Substitutions in a minibinder against a Bet v I/Major latex protein domain

The target was a Bet v I/Major latex protein domain-containing protein from Fabaceae.

Target sequence: MTLTGKESVELGIQTPADKFFSSLVNQLLDFQSVSDHVHEAKLHKGDGHSIGSVKQWTYTMDGKVATCQENFEAIDEQNKTLTFNLFGGDVSPQYKTLKAHLKVMDKGNRRGAIAKWTYEYEKLREDIAPPWAYLDLTTTFTKDLDAYLIKA

Starting binder sequence: MRKIRRFRYRGFDVTVEYDSDPVPQQRIALSNDEYPEGFILFTEPGEELTDEEILARLRRVLRVLRR

In silico complex, binder last:
Amino acid sequence: MTLTGKESVELGIQTPADKFFSSLVNQLLDFQSVSDHVHEAKLHKGDGHSIGSVKQWTYTMDGKVATCQENFEAIDEQNKTLTFNLFGGDVSPQYKTLKAHLKVMDKGNRRGAIAKWTYEYEKLREDIAPPWAYLDLTTTFTKDLDAYLIKA
Amino acid sequence: MRKIRRFRYRGFDVTVEYDSDPVPQQRIALSNDEYPEGFILFTEPGEELTDEEILARLRRVLRVLRR
Repeated sequence: MTLTGKESVELGIQTPADKFFSSLVNQLLDFQSVSDHVHEAKLHKGDGHSIGSVKQWTYTMDGKVATCQENFEAIDEQNKTLTFNLFGGDVSPQYKTLKAHLKVMDKGNRRGAIAKWTYEYEKLREDIAPPWAYLDLTTTFTKDLDAYLIKA
Repeated sequence: MRKIRRFRYRGFDVTVEYDSDPVPQQRIALSNDEYPEGFILFTEPGEELTDEEILARLRRVLRVLRR
């Protein structure tokens, strides 16, 4: 029996890989304007886009308002990978650890990109579900951000 | 051991793959004309899903895609 695992989703987006990746690293966008599911993203510590910065998020997940804190753990601009630690709020009662990994990949035809999100987790108990709700929210957010960036 | 199933479900071409090596893993890929690049769910470690479990996962992902 294992409390640890990974759940991933991979989907195509129309935004070029560099633009999509940069929007999440630089975080210059008002994400409340990007997605109806994001209600607040508030800087708690640091500058918001470097290792060690902490943000507090309020969002709707599975029809309920939830919160968490996040910090960047790793940013690799060359490979377009990004790792967030998620904790606090509604996360800590369920997961000892919860990490969101993003990889953005070019499609080789210069139109759009592929976004892959992986949630790496350790549950506090066996009866806690894998982080499917977080994966679903992240998928919705990815679609919303892609649509927003194509219009910009 | 590797098992692959393909079928159509609610307007999508679906491929379900289970591979026990090196670590048990389950993959579900969906695509159609609207989503030609596809949408891929991956679980590791993952037990081989029953037909009922596969359909439950598909129903969940379709809610996200058709939002």

Every structure and outcome here reflects a computed view of the interface, not a laboratory measurement.

Judged against the starting design, the first parent sequence, F42V with R60K conferred greatly diminished predicted binding. Binder F42 had made a backbone hydrogen bond with target S8, while R60, on the binder's helix, had formed salt bridges with target D62 and D136. The mutant could not be placed reliably on the target, and this pair alone could not show which substitution was responsible.

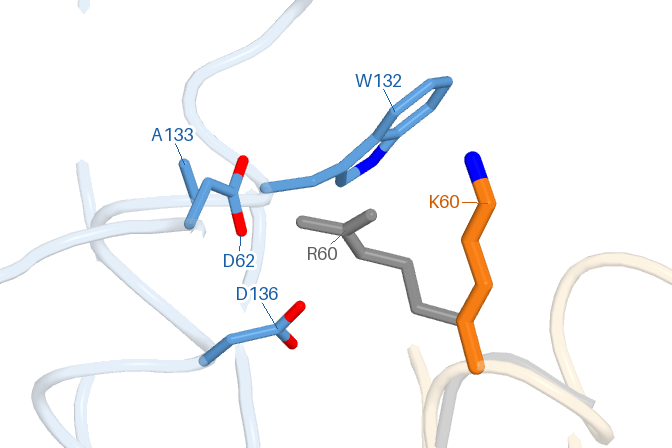
R60K laid onto the parent's pose, with the old side chain gray, the new one orange, and target D62, W132, A133 and D136 blue. In every panel, a dashed line is a polar contact in that particular model; the text goes by what most predictions agree on, which may be fewer bonds.

Swapping in V64F left a much weaker predicted binder. V64 had rested against D136 and T139 on a target helix. With no dependable model of the mutant complex, one inference is that a phenyl ring was too bulky to fit between the helices.

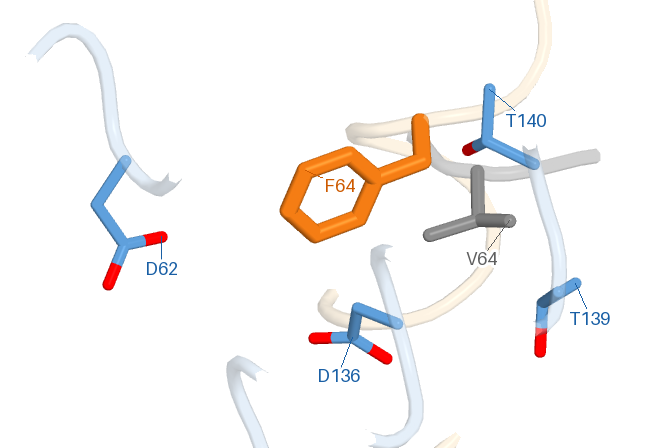
V64F beside target D62, D136, T139 and T140.

Next to the parent sequence, the mutant carrying F42Y and V64E was predicted to bind far worse, and its position was uncertain. Glutamate at 64 would have put a negative charge beside target D136, a plausible repulsion, although the tyrosine's effect could not be separated.

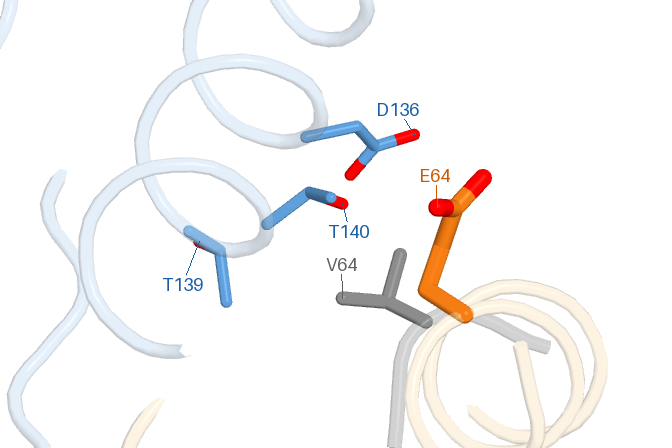
V64E laid onto the parent's pose, near target D136, T139 and T140.

Modeling suggested that R60K alone greatly loosened binding, leaving no convincing complex. Lysine kept the positive charge, so charge was apparently not enough. Arginine's longer reach and broad guanidinium group may have been needed to engage target D62 and D136 together.

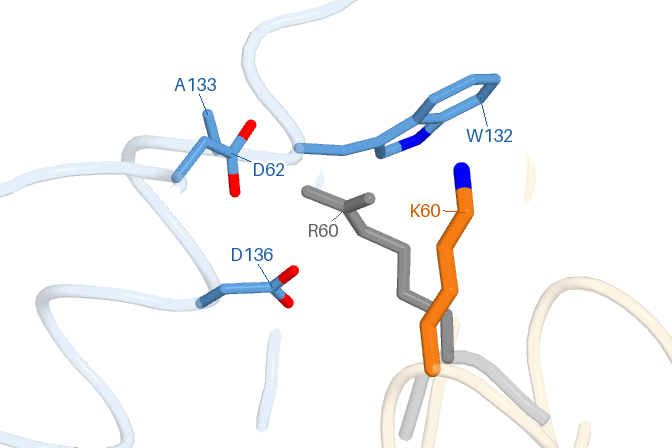
R60K overlaid on the parent's pose, with target D62, W132, A133 and D136.

With I40D, predicted binding worsened sharply. Binder I40 had formed a backbone hydrogen bond with target E10 and also lain against that residue. The mutant had no reliable placement, perhaps because aspartate set one acid beside another and is poorly suited to a β-strand.

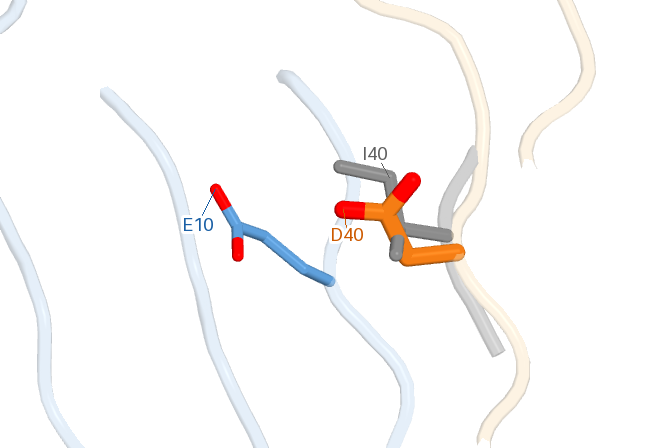
I40D laid onto the parent's pose, beside target E10.

Compared with the parent sequence, I40Y with R57M conferred much poorer predicted binding. The pair replaced the isoleucine beside target E10 and removed the arginine that had formed a salt bridge with target E7. No trustworthy complex emerged, and either substitution could have been the cause.

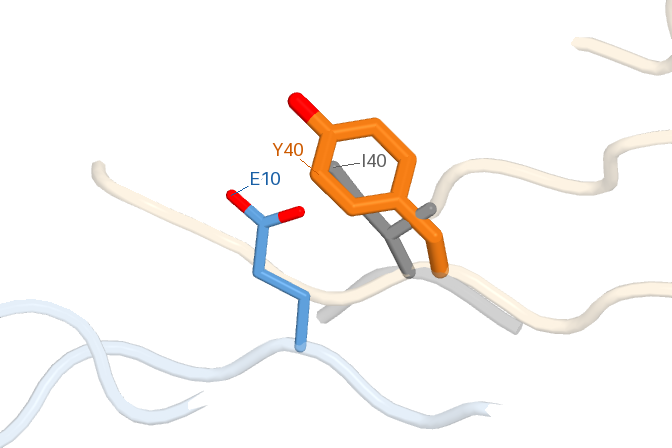
I40Y overlaid on the parent's pose, beside target E10.

Introducing F42D and L65Y made the binder far weaker in the prediction, with its position unresolved. Binder F42 had paired with target S8, whereas L65 had only grazed target K143. Aspartate may have unsettled the pairing strand, but this mutant did not isolate it.

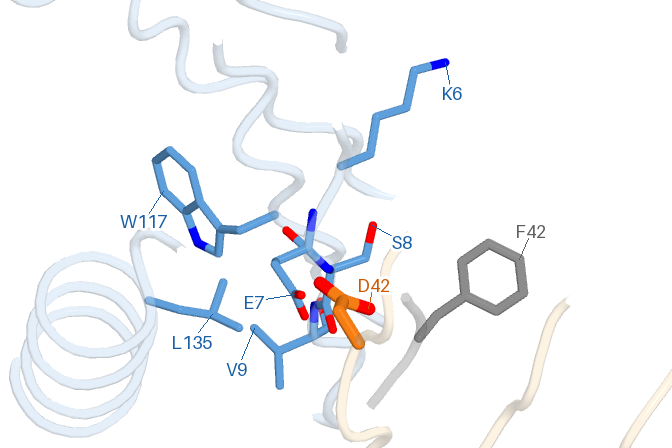
F42D laid onto the parent's pose, with target K6, E7, S8, V9, W117 and L135.

The G38K mutant was predicted to bind far worse than the parent sequence. G38, in the loop leading into the binder's pairing strand, had only brushed target E10, L11 and G12. Those faint contacts did not explain why the mutant lacked a clear placement, though a long, charged side chain may have suited the loop poorly.

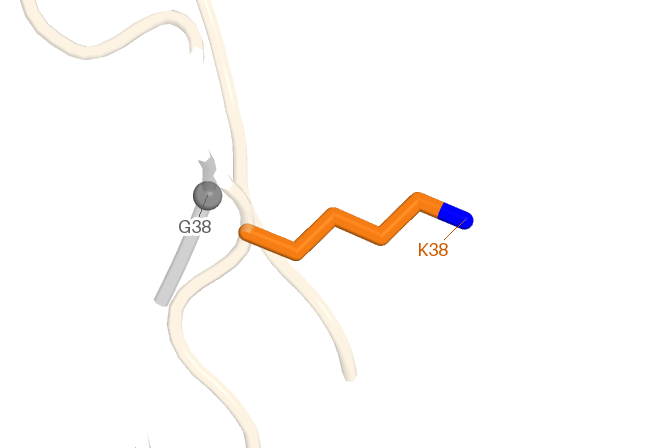
G38K laid onto the parent's pose.

The calculation suggested that L65Q loosened binding severely, and it gave no dependable complex. The binder leucine's marginal contact with target K143 did not account for this. It may instead have supported the binder's own fold.

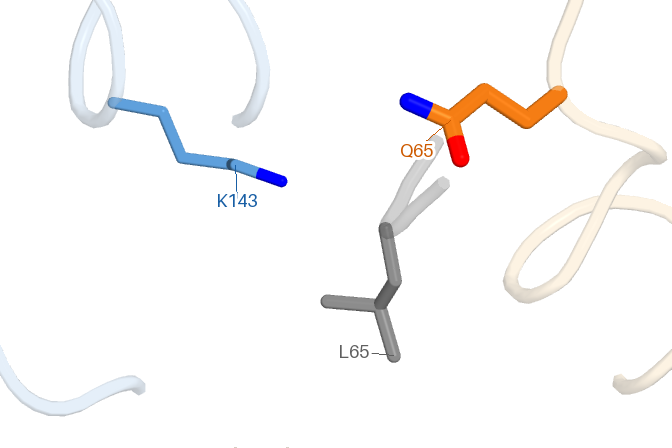
L65Q overlaid on the parent's pose, near target K143.

For R57Y, predicted binding fell steeply. Tyrosine could not reproduce the salt bridge from binder R57 to target E7, and the mutant's placement was uncertain. A positive charge probably mattered beside this acidic part of the target.

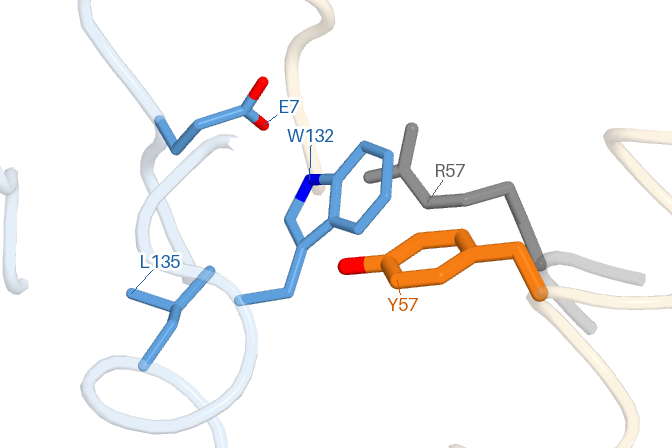
R57Y laid onto the parent's pose, with target E7, W132 and L135.

Judged against the parent sequence, G38S conferred improved predicted binding. Serine lightly touched target E10 and L11, as glycine had, and no longer reached G12, so the contacts offered no clear reason. Its small size may have let it fit where lysine had not. G38S was carried forward.

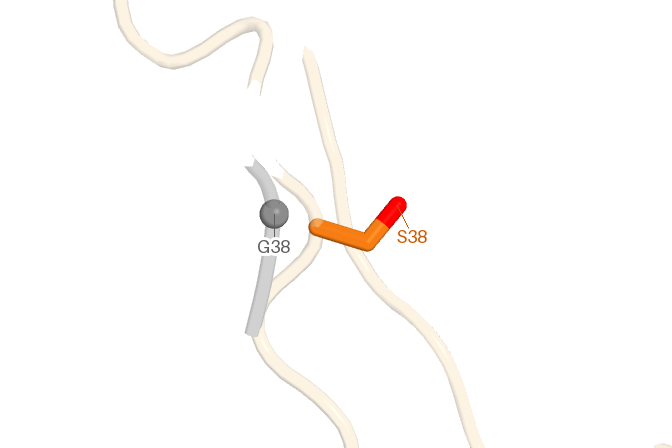
A close-up of G38S in the binder.

Swapping F42S into this new parent sequence left a much weaker predicted binder, without a credible bound arrangement. The hydrogen bond from binder F42 to target S8 had used only backbone atoms, which serine also has, so that contact did not explain the loss.

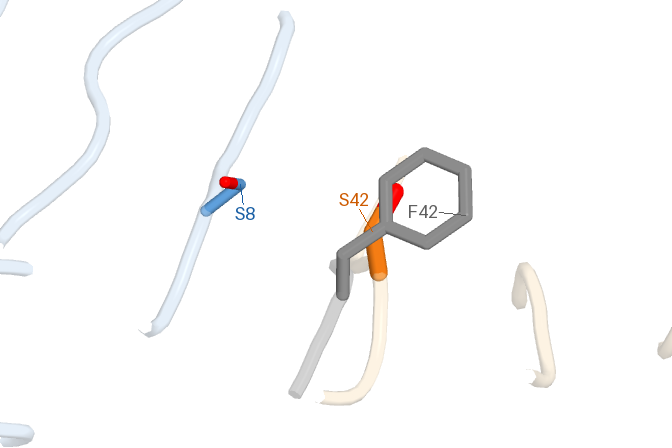
F42S beside target S8.

Next to the parent sequence, the F39I mutant was predicted to bind better. Phenylalanine had pressed against target V9, L11 and T139, whereas isoleucine only skimmed V9, E10 and L11. Meanwhile, binder V64 gained contact with target T140. The smaller, β-branched residue may have favored the strand and let the binder's helix settle against the target. F39I joined G38S in the parent sequence.

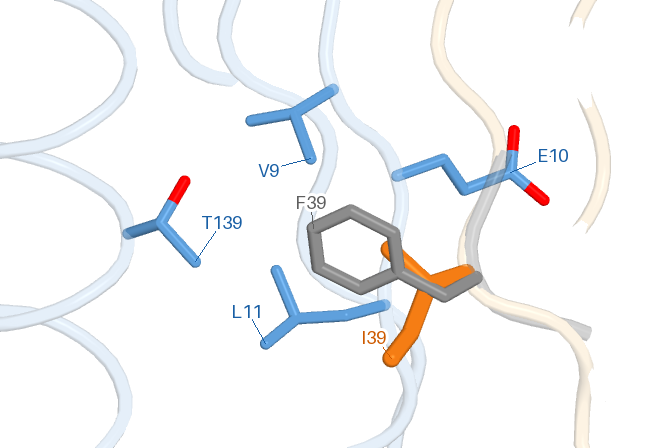
F39I among target V9, E10, L11 and T139.

The modeled complex suggested that R60M greatly loosened binding. Methionine still lay against target W132 and D136, but the salt bridges from position 60 to D62 and D136 were gone. Binder Y35 also lost its hydrogen bond to target K143, and binder V64 traded contact with D136 for K143. New salt bridges from binder R63 to target D136 and binder R67 to target D144 did not compensate. Together with R60K, this pointed to a need for both the charge and the shape of arginine.

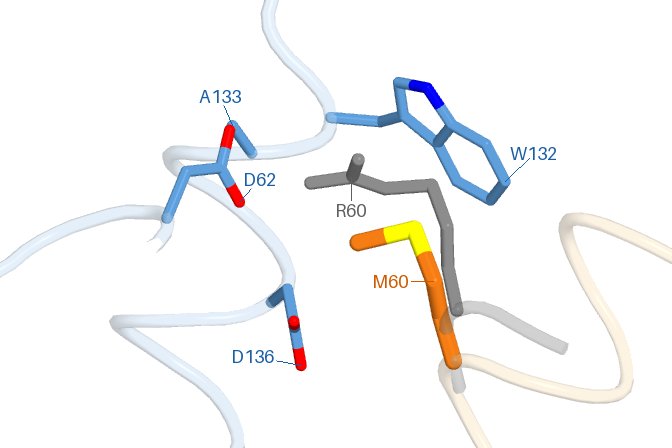
R60M with target D62, W132, A133 and D136.

With R57M alone, predicted binding worsened greatly, and no reliable complex formed in the model. Binder R57, initially paired with target E7, now lay against target W132 and formed a salt bridge with D136 in the parent sequence. Methionine, like tyrosine earlier, offered a packing surface but no charge, which probably explained both losses.

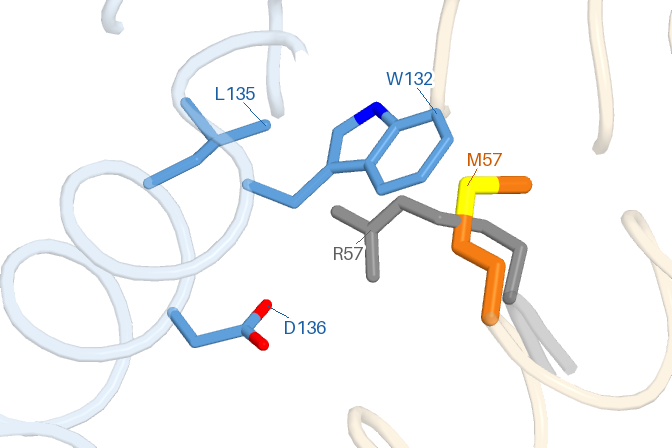
R57M laid onto the parent's pose, near target W132, L135 and D136.

Relative to the parent sequence, S38G with F42S conferred stronger predicted binding. The restored glycine again brushed target G12, binder S42 kept the backbone hydrogen bond with target S8, and binder I39 now packed against target V9. F42S had fared badly alongside S38 and F39, so its effect seemed to depend on its neighbors, although neither substitution could be credited alone. Both were kept.

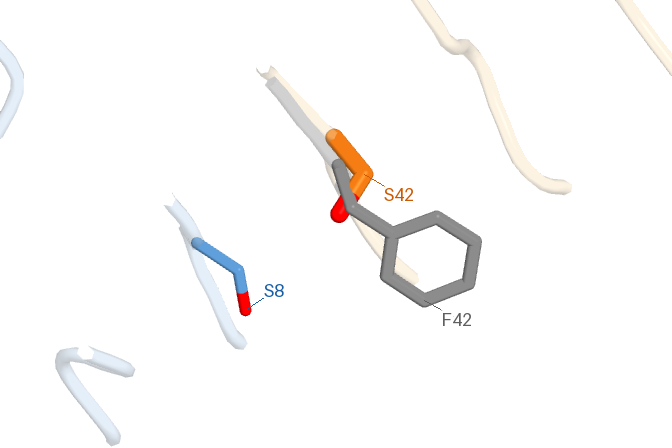
F42S next to target S8.

Placing I40D in this updated parent sequence left a far weaker predicted binder. Isoleucine had still provided both backbone pairing and packing at target E10, and the mutant again could not be positioned with confidence. The same result in two backgrounds strengthened the inference that aspartate did not suit this site.

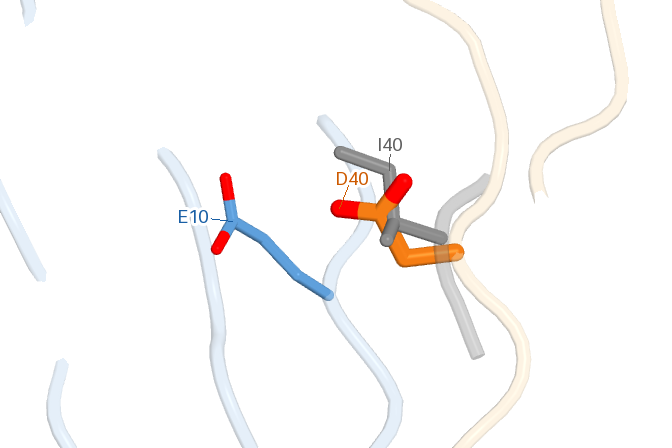
I40D overlaid on the parent's pose, next to target E10.

The mutant carrying E37D and P45L was predicted to bind about as well as the parent sequence. Binder D37 kept the salt bridge to target K107 and added one to R110, but gave up glutamate's packing against K107. L45, like the proline, only grazed target T2, T4 and G5. Binder E44 gained packing against target K6, while binder I39 lost its packing against target V9. These changes may have offset one another, and neither substitution was kept.

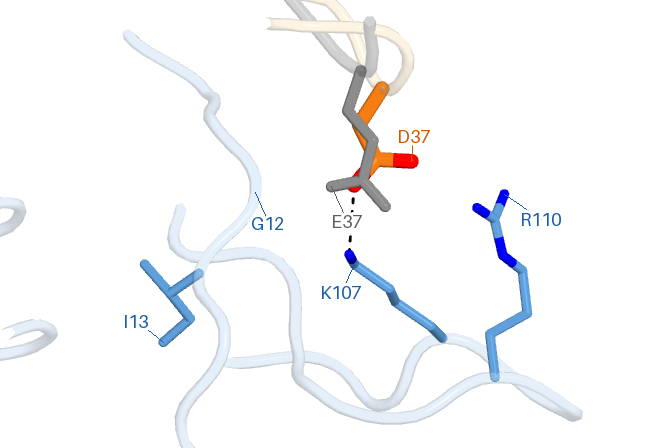
E37D with target G12, I13, K107 and R110.

The best design differed from the start by F39I and F42S, with position 38 back at glycine, and it was predicted to bind far better than the starting design.

Best binder sequence: MRKIRRFRYRGFDVTVEYDSDPVPQQRIALSNDEYPEGIILSTEPGEELTDEEILARLRRVLRVLRR

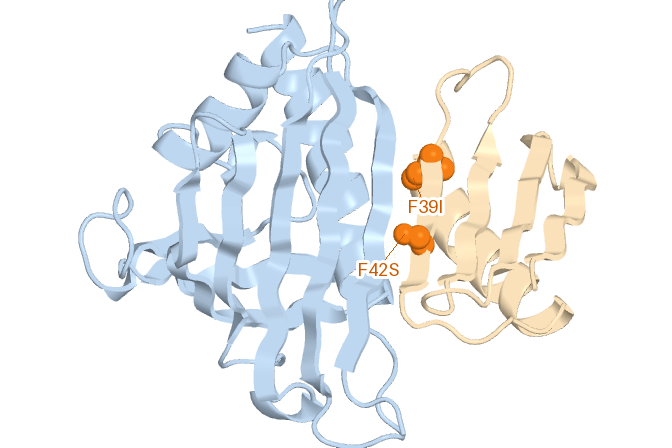
The whole final complex, with the target pale blue, the binder pale orange, and the F39I and F42S side chains as orange spheres.

Overall, the predictions favored a binder that paired a strand with the target's, through backbone hydrogen bonds from binder positions 40, 42 and 44 to target E10, S8 and K6. Along that strand, they favored aliphatic I39 and L41 against target V9 and isoleucine at 40 against target E10. Binder T43 hydrogen-bonded to target E7, though neither it nor L41 was varied. In the preceding loop, an acid at 37 met target K107, and a small residue suited 38. Serine at 42 was favored only in the company of G38 and I39.

On the binder's helix, the predictions favored arginine at 57 against target W132 and D136, arginine at 60 between target D62 and D136, and a compact valine at 64 against target D136, T139 and T140, with binder R67 resting on target H37 and T140. They argued against replacing R57 or R60, even with lysine at 60, and against lysine at 38, aspartate at 40, a bulky ring at 64 or glutamine at 65.